# Tuning a nanobody against a biotin carboxyl carrier protein

The target is the biotin carboxyl carrier protein of acetyl-CoA carboxylase from an unclassified Candidatus Melainabacteria organism, possibly just one domain of it.

Target sequence: MKIPWEEIEELTKYLKDKGLTEITIETKEEKITVKKDLHGEVTSTVIPQGVKSEKIPKKEKTTEPESKFHEITSPMVGTFYMAPSPGSDPFVQVGSKVKPGDVLCIIEAMKIMNELPSEVSGTVVEILAKDNQTIEFGQAIMRIQPV

Starting nanobody: QVQLVESGGGLVQAGDSLRLSCAASGRTDSIEAVAWFRQAPGKEREFVAAIMGSLGTPYYADSVRGRFTISKDNAKNTVNLRMNSLKSEDTAIYYCAAKLRSYVKRGSPPGRGVYWGQGTQVTVSS

Co-folded model of the target and the binder:
């Protein structure tokens, strides 16, 4: 049996994008079913109280309270560093909670170390820059899930 | 959707002071940072100074630190660059740039939003 990985990936993506829990494509030669194991799937068009999780496409949007991350950008040109000095612990890492004024990184220019503080409260979800990386004004360097 | 207009350039002598202004219009409530860049003849555009966030945190290139001061005037919606102790090396076209706040979905590429003004000429004679 050949596994049509490309079709499966597309169906999986479509299922997630539309908030569906199951999609089936059937031809005379093959049948492809992709299922998402999620609580609350219901396919019934009648919804008094007992909405069954398996009968209606589950709305996944209820589990995505934050769909957007704030990008922390560099205010200047320089070299990115995560720690105050070589061998030191980083200021933050993925999962760190930060508040306004907390130092996130250093941008070094001509031997001057400029600390970059957070403007927002939140949780670091992604660090886009690497130590020793040259960065430009407006370049995204981190992403924060705001509170 | 943001437009930037620089003003205040001109011809001055070494040691003089000059004040540049960057006026922003359009969707200015989305501006996160404003910077000044400059480009001398035959050279690449270089960073001069920036002011970031609601805190108004300033950042300076080493070549201008202590001589230039960046500030913002929220009432006029302008960002100013006061340039003291000007040198012939400060001769350049000065550009204002603005970075808009960016919010992205999981897995998105980095957001866009750097806008540039047309520039204003500063000439420092000896």

In the starting design, the binder's CDR3 pairs backbone to backbone with the target strand at F69 and E71. CDR1 meets target H70, T73 and F137, while CDR2 and nearby framework residues cover target P75, M76 and V77. Numbering runs sequentially along each chain rather than by an antibody scheme.

All structures here are predictions, and every effect on binding is computed from them, not measured. Each variant mutates the binder and is compared with the parent sequence, the best design so far.

## A33H

Binder A33, in CDR1, rests against target F137. The histidine variant ranks better and becomes the parent sequence. H33 keeps the F137 contact, reaches target P75, and hydrogen-bonds to both the side chain and backbone of target T73. Its ring probably suits this spot because it offers a flat surface together with polar nitrogens.

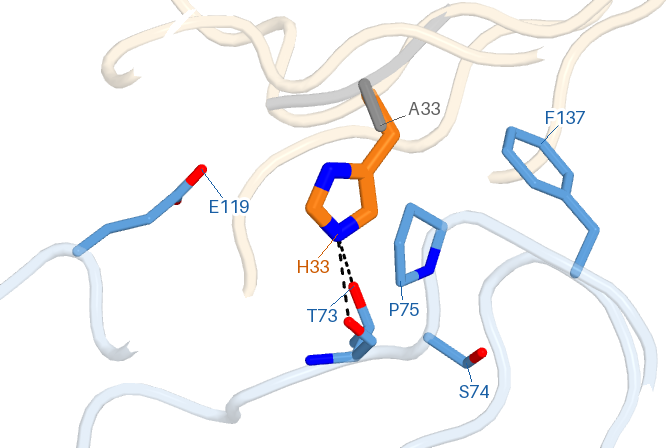
A33H near target T73, P75 and F137, with the old side chain gray, the new one orange and target residues blue. Each close-up shows one of several predicted models, with close polar atoms joined by dashes; the discussion ignores those that don't recur across predictions.

## E32P, K99G and S108L

Binder E32 hydrogen-bonds to target T73 and sits near the like-charged E119. In CDR3, K99 lies against target T73, F137 and G138, and the S108 backbone bonds to target R143. This variant ranks far worse, with no reliable placement on the target. Proline cannot replace the glutamate's hydrogen bond and glycine removes the lysine's packing surface, so either could contribute.

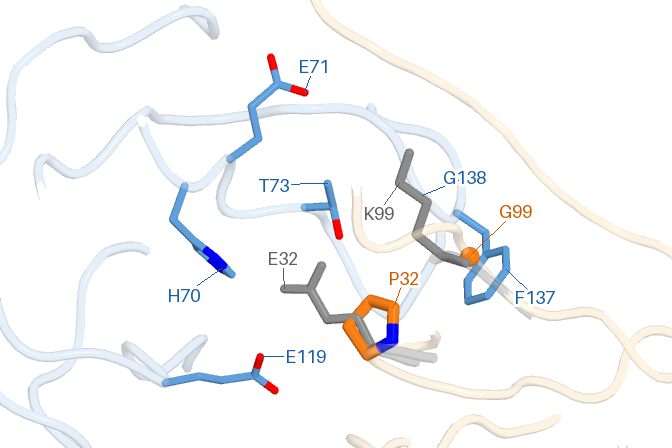
E32P and K99G overlaid on the parent pose near target T73, E119 and F137.

## L55Y, K99H and V104N

Binder L55, in CDR2, contacts target P117 and E119, and K99 spans target T73 and F137. V104 pairs with the backbone of target F69 and leans on E71 and R143. The modelled interaction gets much weaker, and the pose becomes uncertain. Polar asparagine may pack less well than valine, but the three effects cannot be separated.

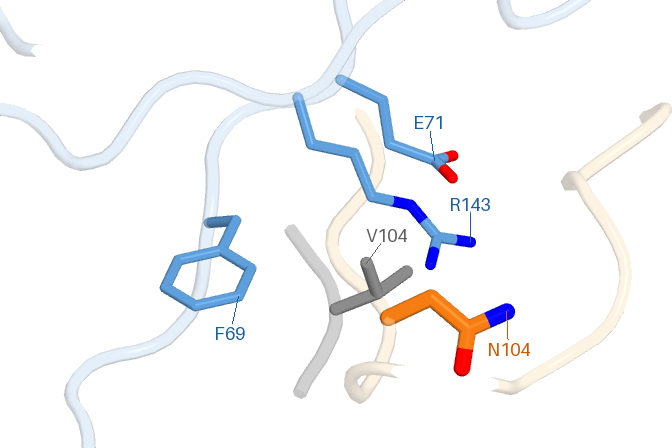
V104N overlaid on the parent pose beside target F69, E71 and R143.

## G111S

Binder G111, in CDR3, hydrogen-bonds through its backbone to target E71. With serine, the ranking is essentially unchanged, and the parent sequence stays. S111 adds a side-chain bond to that glutamate while binder S102 loses its own, so the gain may simply be an exchange.

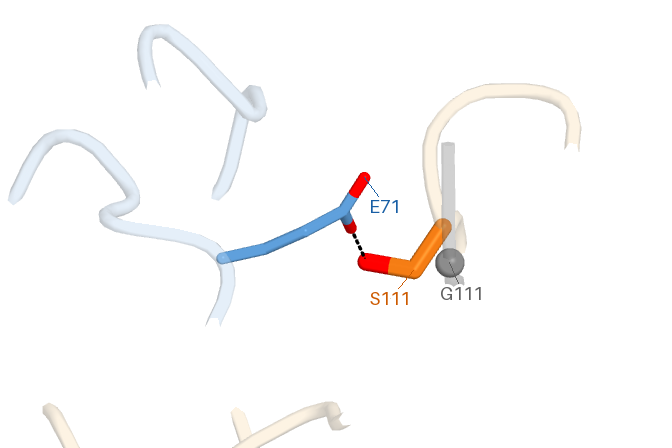
G111S beside target E71.

## H33E, R106K and G111S

Binder H33 engages target T73, P75 and F137, R106 in CDR3 rests on target F69, and G111 bonds to target E71. Together, the mutations rank far worse and leave the docking unresolved. Since G111S alone is neutral, suspicion falls mainly on H33E, which swaps a ring for a negative charge beside nonpolar residues. R106K is not ruled out.

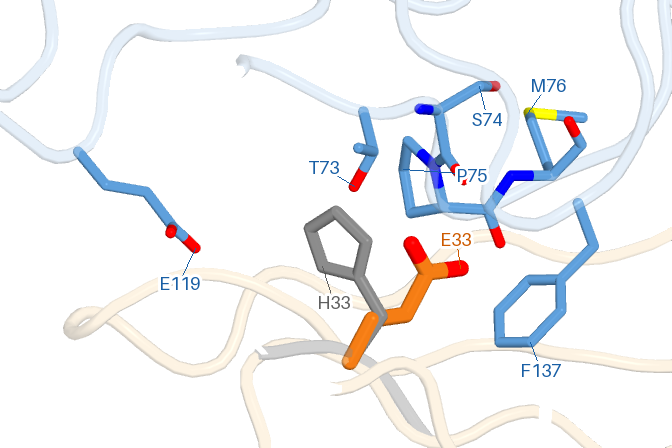
H33E overlaid on the parent pose near target T73, P75 and F137.

## Y59R

Binder Y59, in CDR2, covers target P75, M76 and N114 and hydrogen-bonds to the E115 backbone. Arginine makes the modelled interaction much weaker. R59 retains these contacts except the one with P75, which binder A50 also loses. A flexible, charged chain is probably a poor substitute for an aromatic ring against proline.

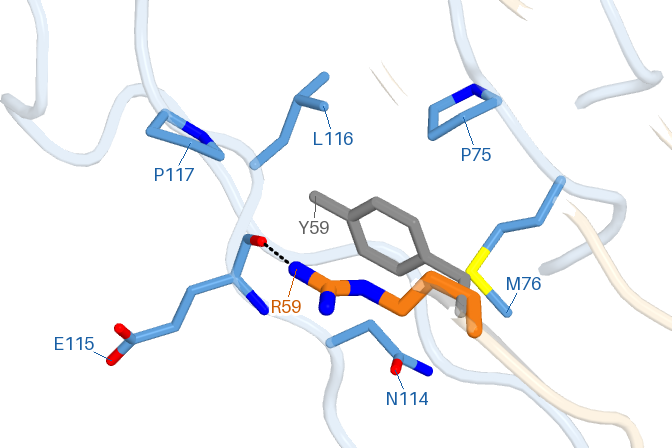
Y59R beside target P75, M76, N114 and E115.

## S30D, S102T and R106P

Binder S30, in CDR1, has no consistent partner. S102 bonds to target E71 through both backbone and side chain, and R106 touches target F69. The variant ranks about level with the parent sequence and is not kept. T102 preserves the backbone pairing but loses the side-chain bond, P106 contacts target S67 and F69, and binder R101 gains a salt bridge to target E119. Small gains and losses may cancel.

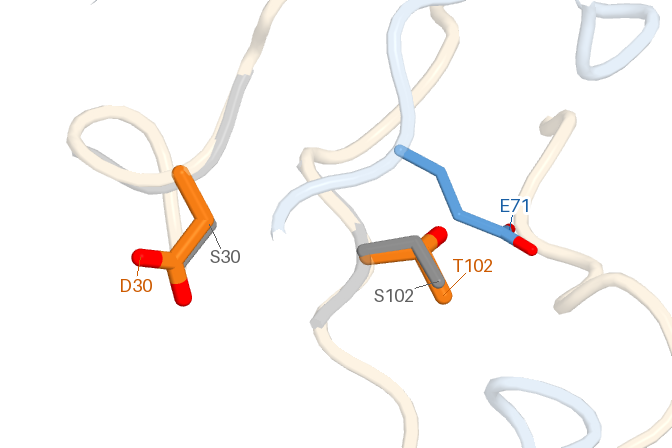
S102T and S30D, with target E71 drawn.

## S102V, P110L and R112I

Within the binder's CDR3, S102 pairs with target E71, P110 grazes target E71, A140 and R143, and R112 makes no lasting contact. The result ranks far worse, and no dependable complex emerges. Three hydrophobic replacements might reshape the loop, though the cause is unclear.

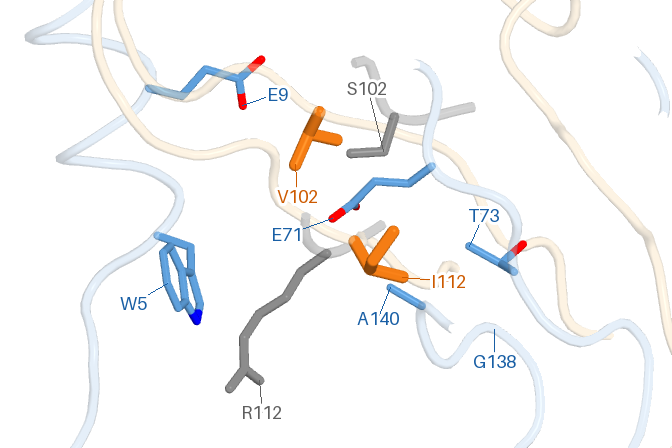
S102V and R112I overlaid on the parent pose, with target W5, E9 and E71 drawn.

## R112I

Here binder R112, which has no stable target partner, changes alone. The modelled interaction gets weaker, though less sharply than in the preceding variant. I112 finds no partner either. Binder A50 loses target P75, but that also happens with the neutral G111S, so the contacts do not explain the decline.

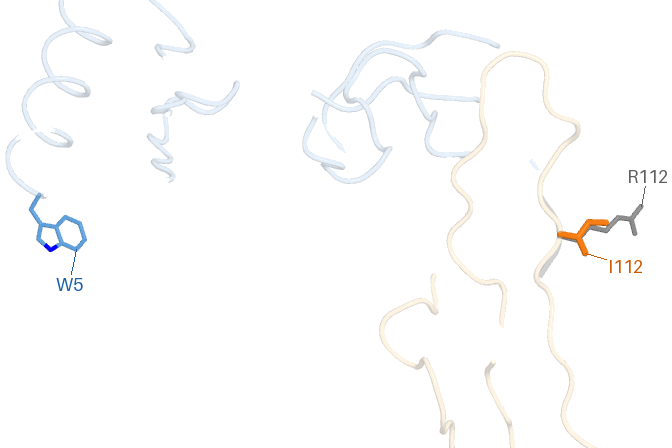
R112I with target W5 drawn.

## A98G, S102A and Y103F

In CDR3, binder A98 skims target F137, S102 bonds to target E71, and Y103 lies along target K68, F69 and H70. This combination ranks far worse. A102 keeps only the backbone pairing, and F103 loses K68. Thinner packing along the target strand, perhaps with extra flexibility from glycine, is a plausible cause. The lost serine side-chain bond is a poor explanation by itself, since neutral variants lose it too.

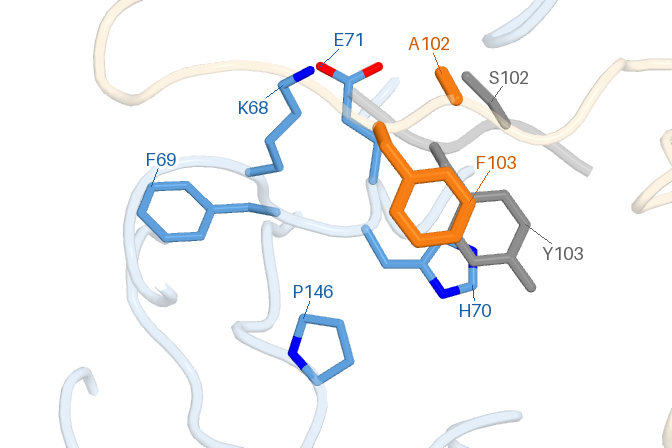
Y103F and S102A along target K68, F69, H70 and E71.

## A35K, L55Y and R101Y

Binder A35 sits against target F137, L55 against target P117 and E119, and R101 against target H70. The modelled interaction is much weaker, with no trustworthy pose. A long, charged lysine may not fit where alanine meets the phenylalanine ring. L55Y also appears in an earlier steep decline, but is never tested alone.

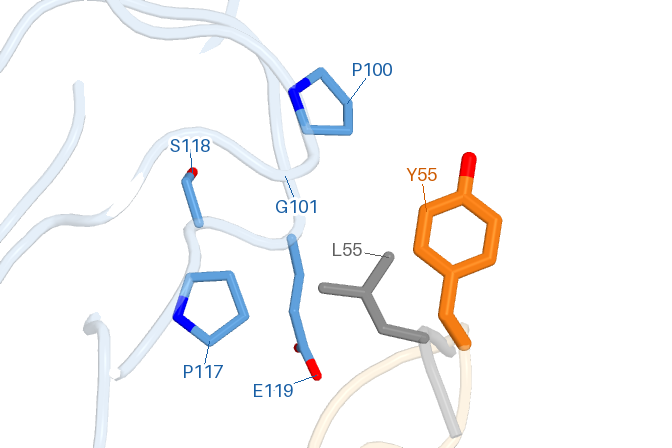
L55Y overlaid on the parent pose near target P117, S118 and E119.

## G53T, Y59R and K99E

Binder G53, in CDR2, only brushes target E119, while Y59 covers target P75 and M76, and K99 contacts target T73, F137 and G138. The variant ranks far worse and cannot be placed with confidence. Y59R is costly even alone, so this says little about its companions.

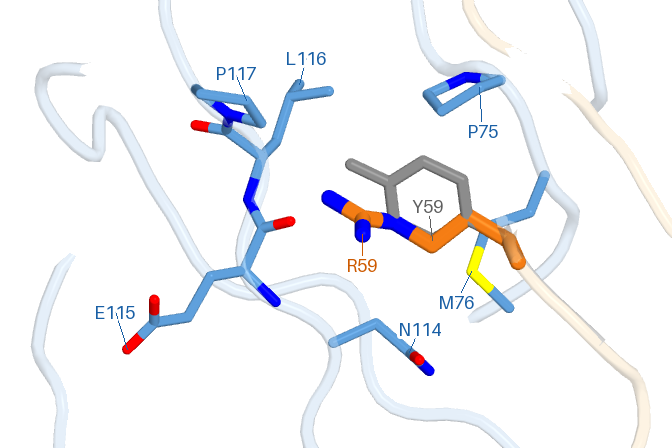
Y59R overlaid on the parent pose near target P75, M76 and N114.

## E32Q, K105P and G113N

Binder E32 bonds to target T73 with its negative charge close to target E119. In CDR3, K105 lightly touches target K68, and G113 has no regular partner. The modelled interaction gets stronger, and this variant becomes the parent sequence.

Q32 keeps the T73 bond and adds hydrogen bonds to target E119 and the E71 backbone. P105 and N113 make little or no contact, while binder Y103 gains a bond to target H70. Replacing a repelling charge with an amide that can donate hydrogen bonds is the likeliest explanation, although the other two mutations may help by shaping CDR3.

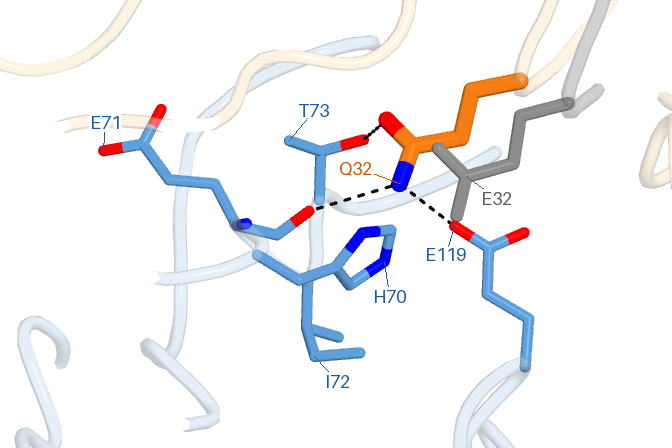
E32Q among target E71, T73 and E119.

## Q32S, Y59I and V104Y

Binder Q32 links target E71, T73 and E119, Y59 covers target P75 and M76, and V104 pairs with target F69. Against the new parent sequence, the variant ranks far worse, and its binding mode is uncertain. Serine may be too short, isoleucine lacks the ring and hydroxyl, and tyrosine may crowd the strand pairing.

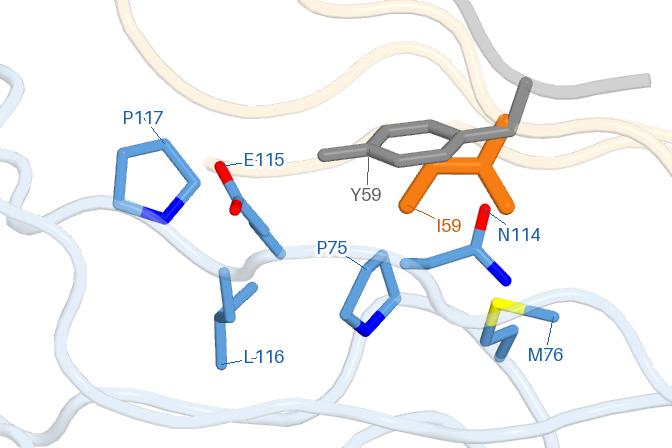
Y59I overlaid on the parent pose near target P75, M76 and E115.

## H33S, A50L and A97V

Binder H33 contacts target T73, P75 and F137. A50, in CDR2, touches target P75, and A97, in CDR3, touches target F137. These mutations greatly weaken the modelled interaction and yield no convincing pose. Removing the histidine ring probably matters, and enlarging the two alanines could add crowding.

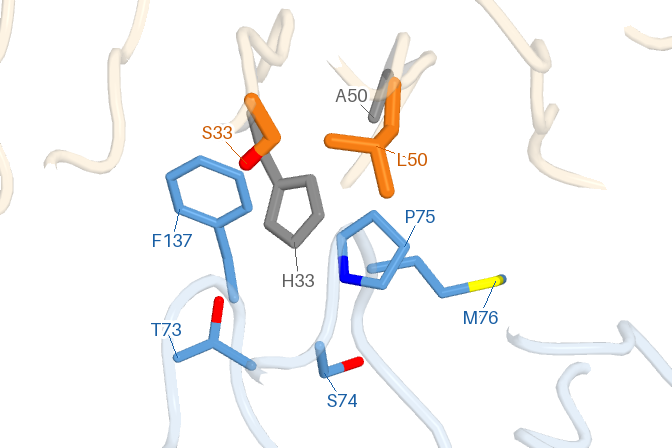
H33S and A50L overlaid on the parent pose near target T73, P75 and F137.

## The final design

The best design carries A33H, E32Q, K105P and G113N. It ranks far better than the start, and its interface is predicted with confidence.

Final sequence: QVQLVESGGGLVQAGDSLRLSCAASGRTDSIQHVAWFRQAPGKEREFVAAIMGSLGTPYYADSVRGRFTISKDNAKNTVNLRMNSLKSEDTAIYYCAAKLRSYVPRGSPPGRNVYWGQGTQVTVSS

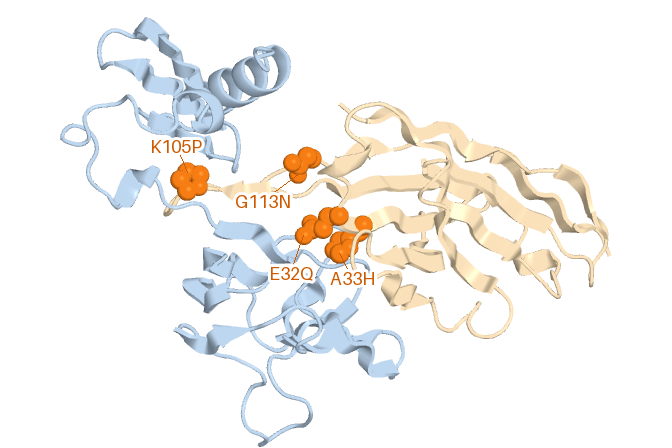
The final complex, with the target pale blue, the binder pale orange and side chains that differ from the start as orange spheres.

## What this target wants from a binder

The predictions favor histidine at binder position 33, where it bonds to target T73 and packs against P75 and F137, and tyrosine at 59, covering target P75 and M76. Single mutations support both choices. At binder position 32, they appear to favor a neutral amide long enough to reach target E71, T73 and E119.

The best models also keep binder S102 and V104 paired with the backbone of target E71 and F69, Y103 against target H70, and K99 against target F137. Small alanines remain at binder positions 35, 50 and 97. Evidence for these preferences is less direct, because it comes from combined mutations.

The predictions argue against arginine at binder position 59, isoleucine at 112 despite its lack of contact, and probably negative charge at 32 or 33. An added hydrogen bond to target E71 brings no predicted gain when it merely replaces another.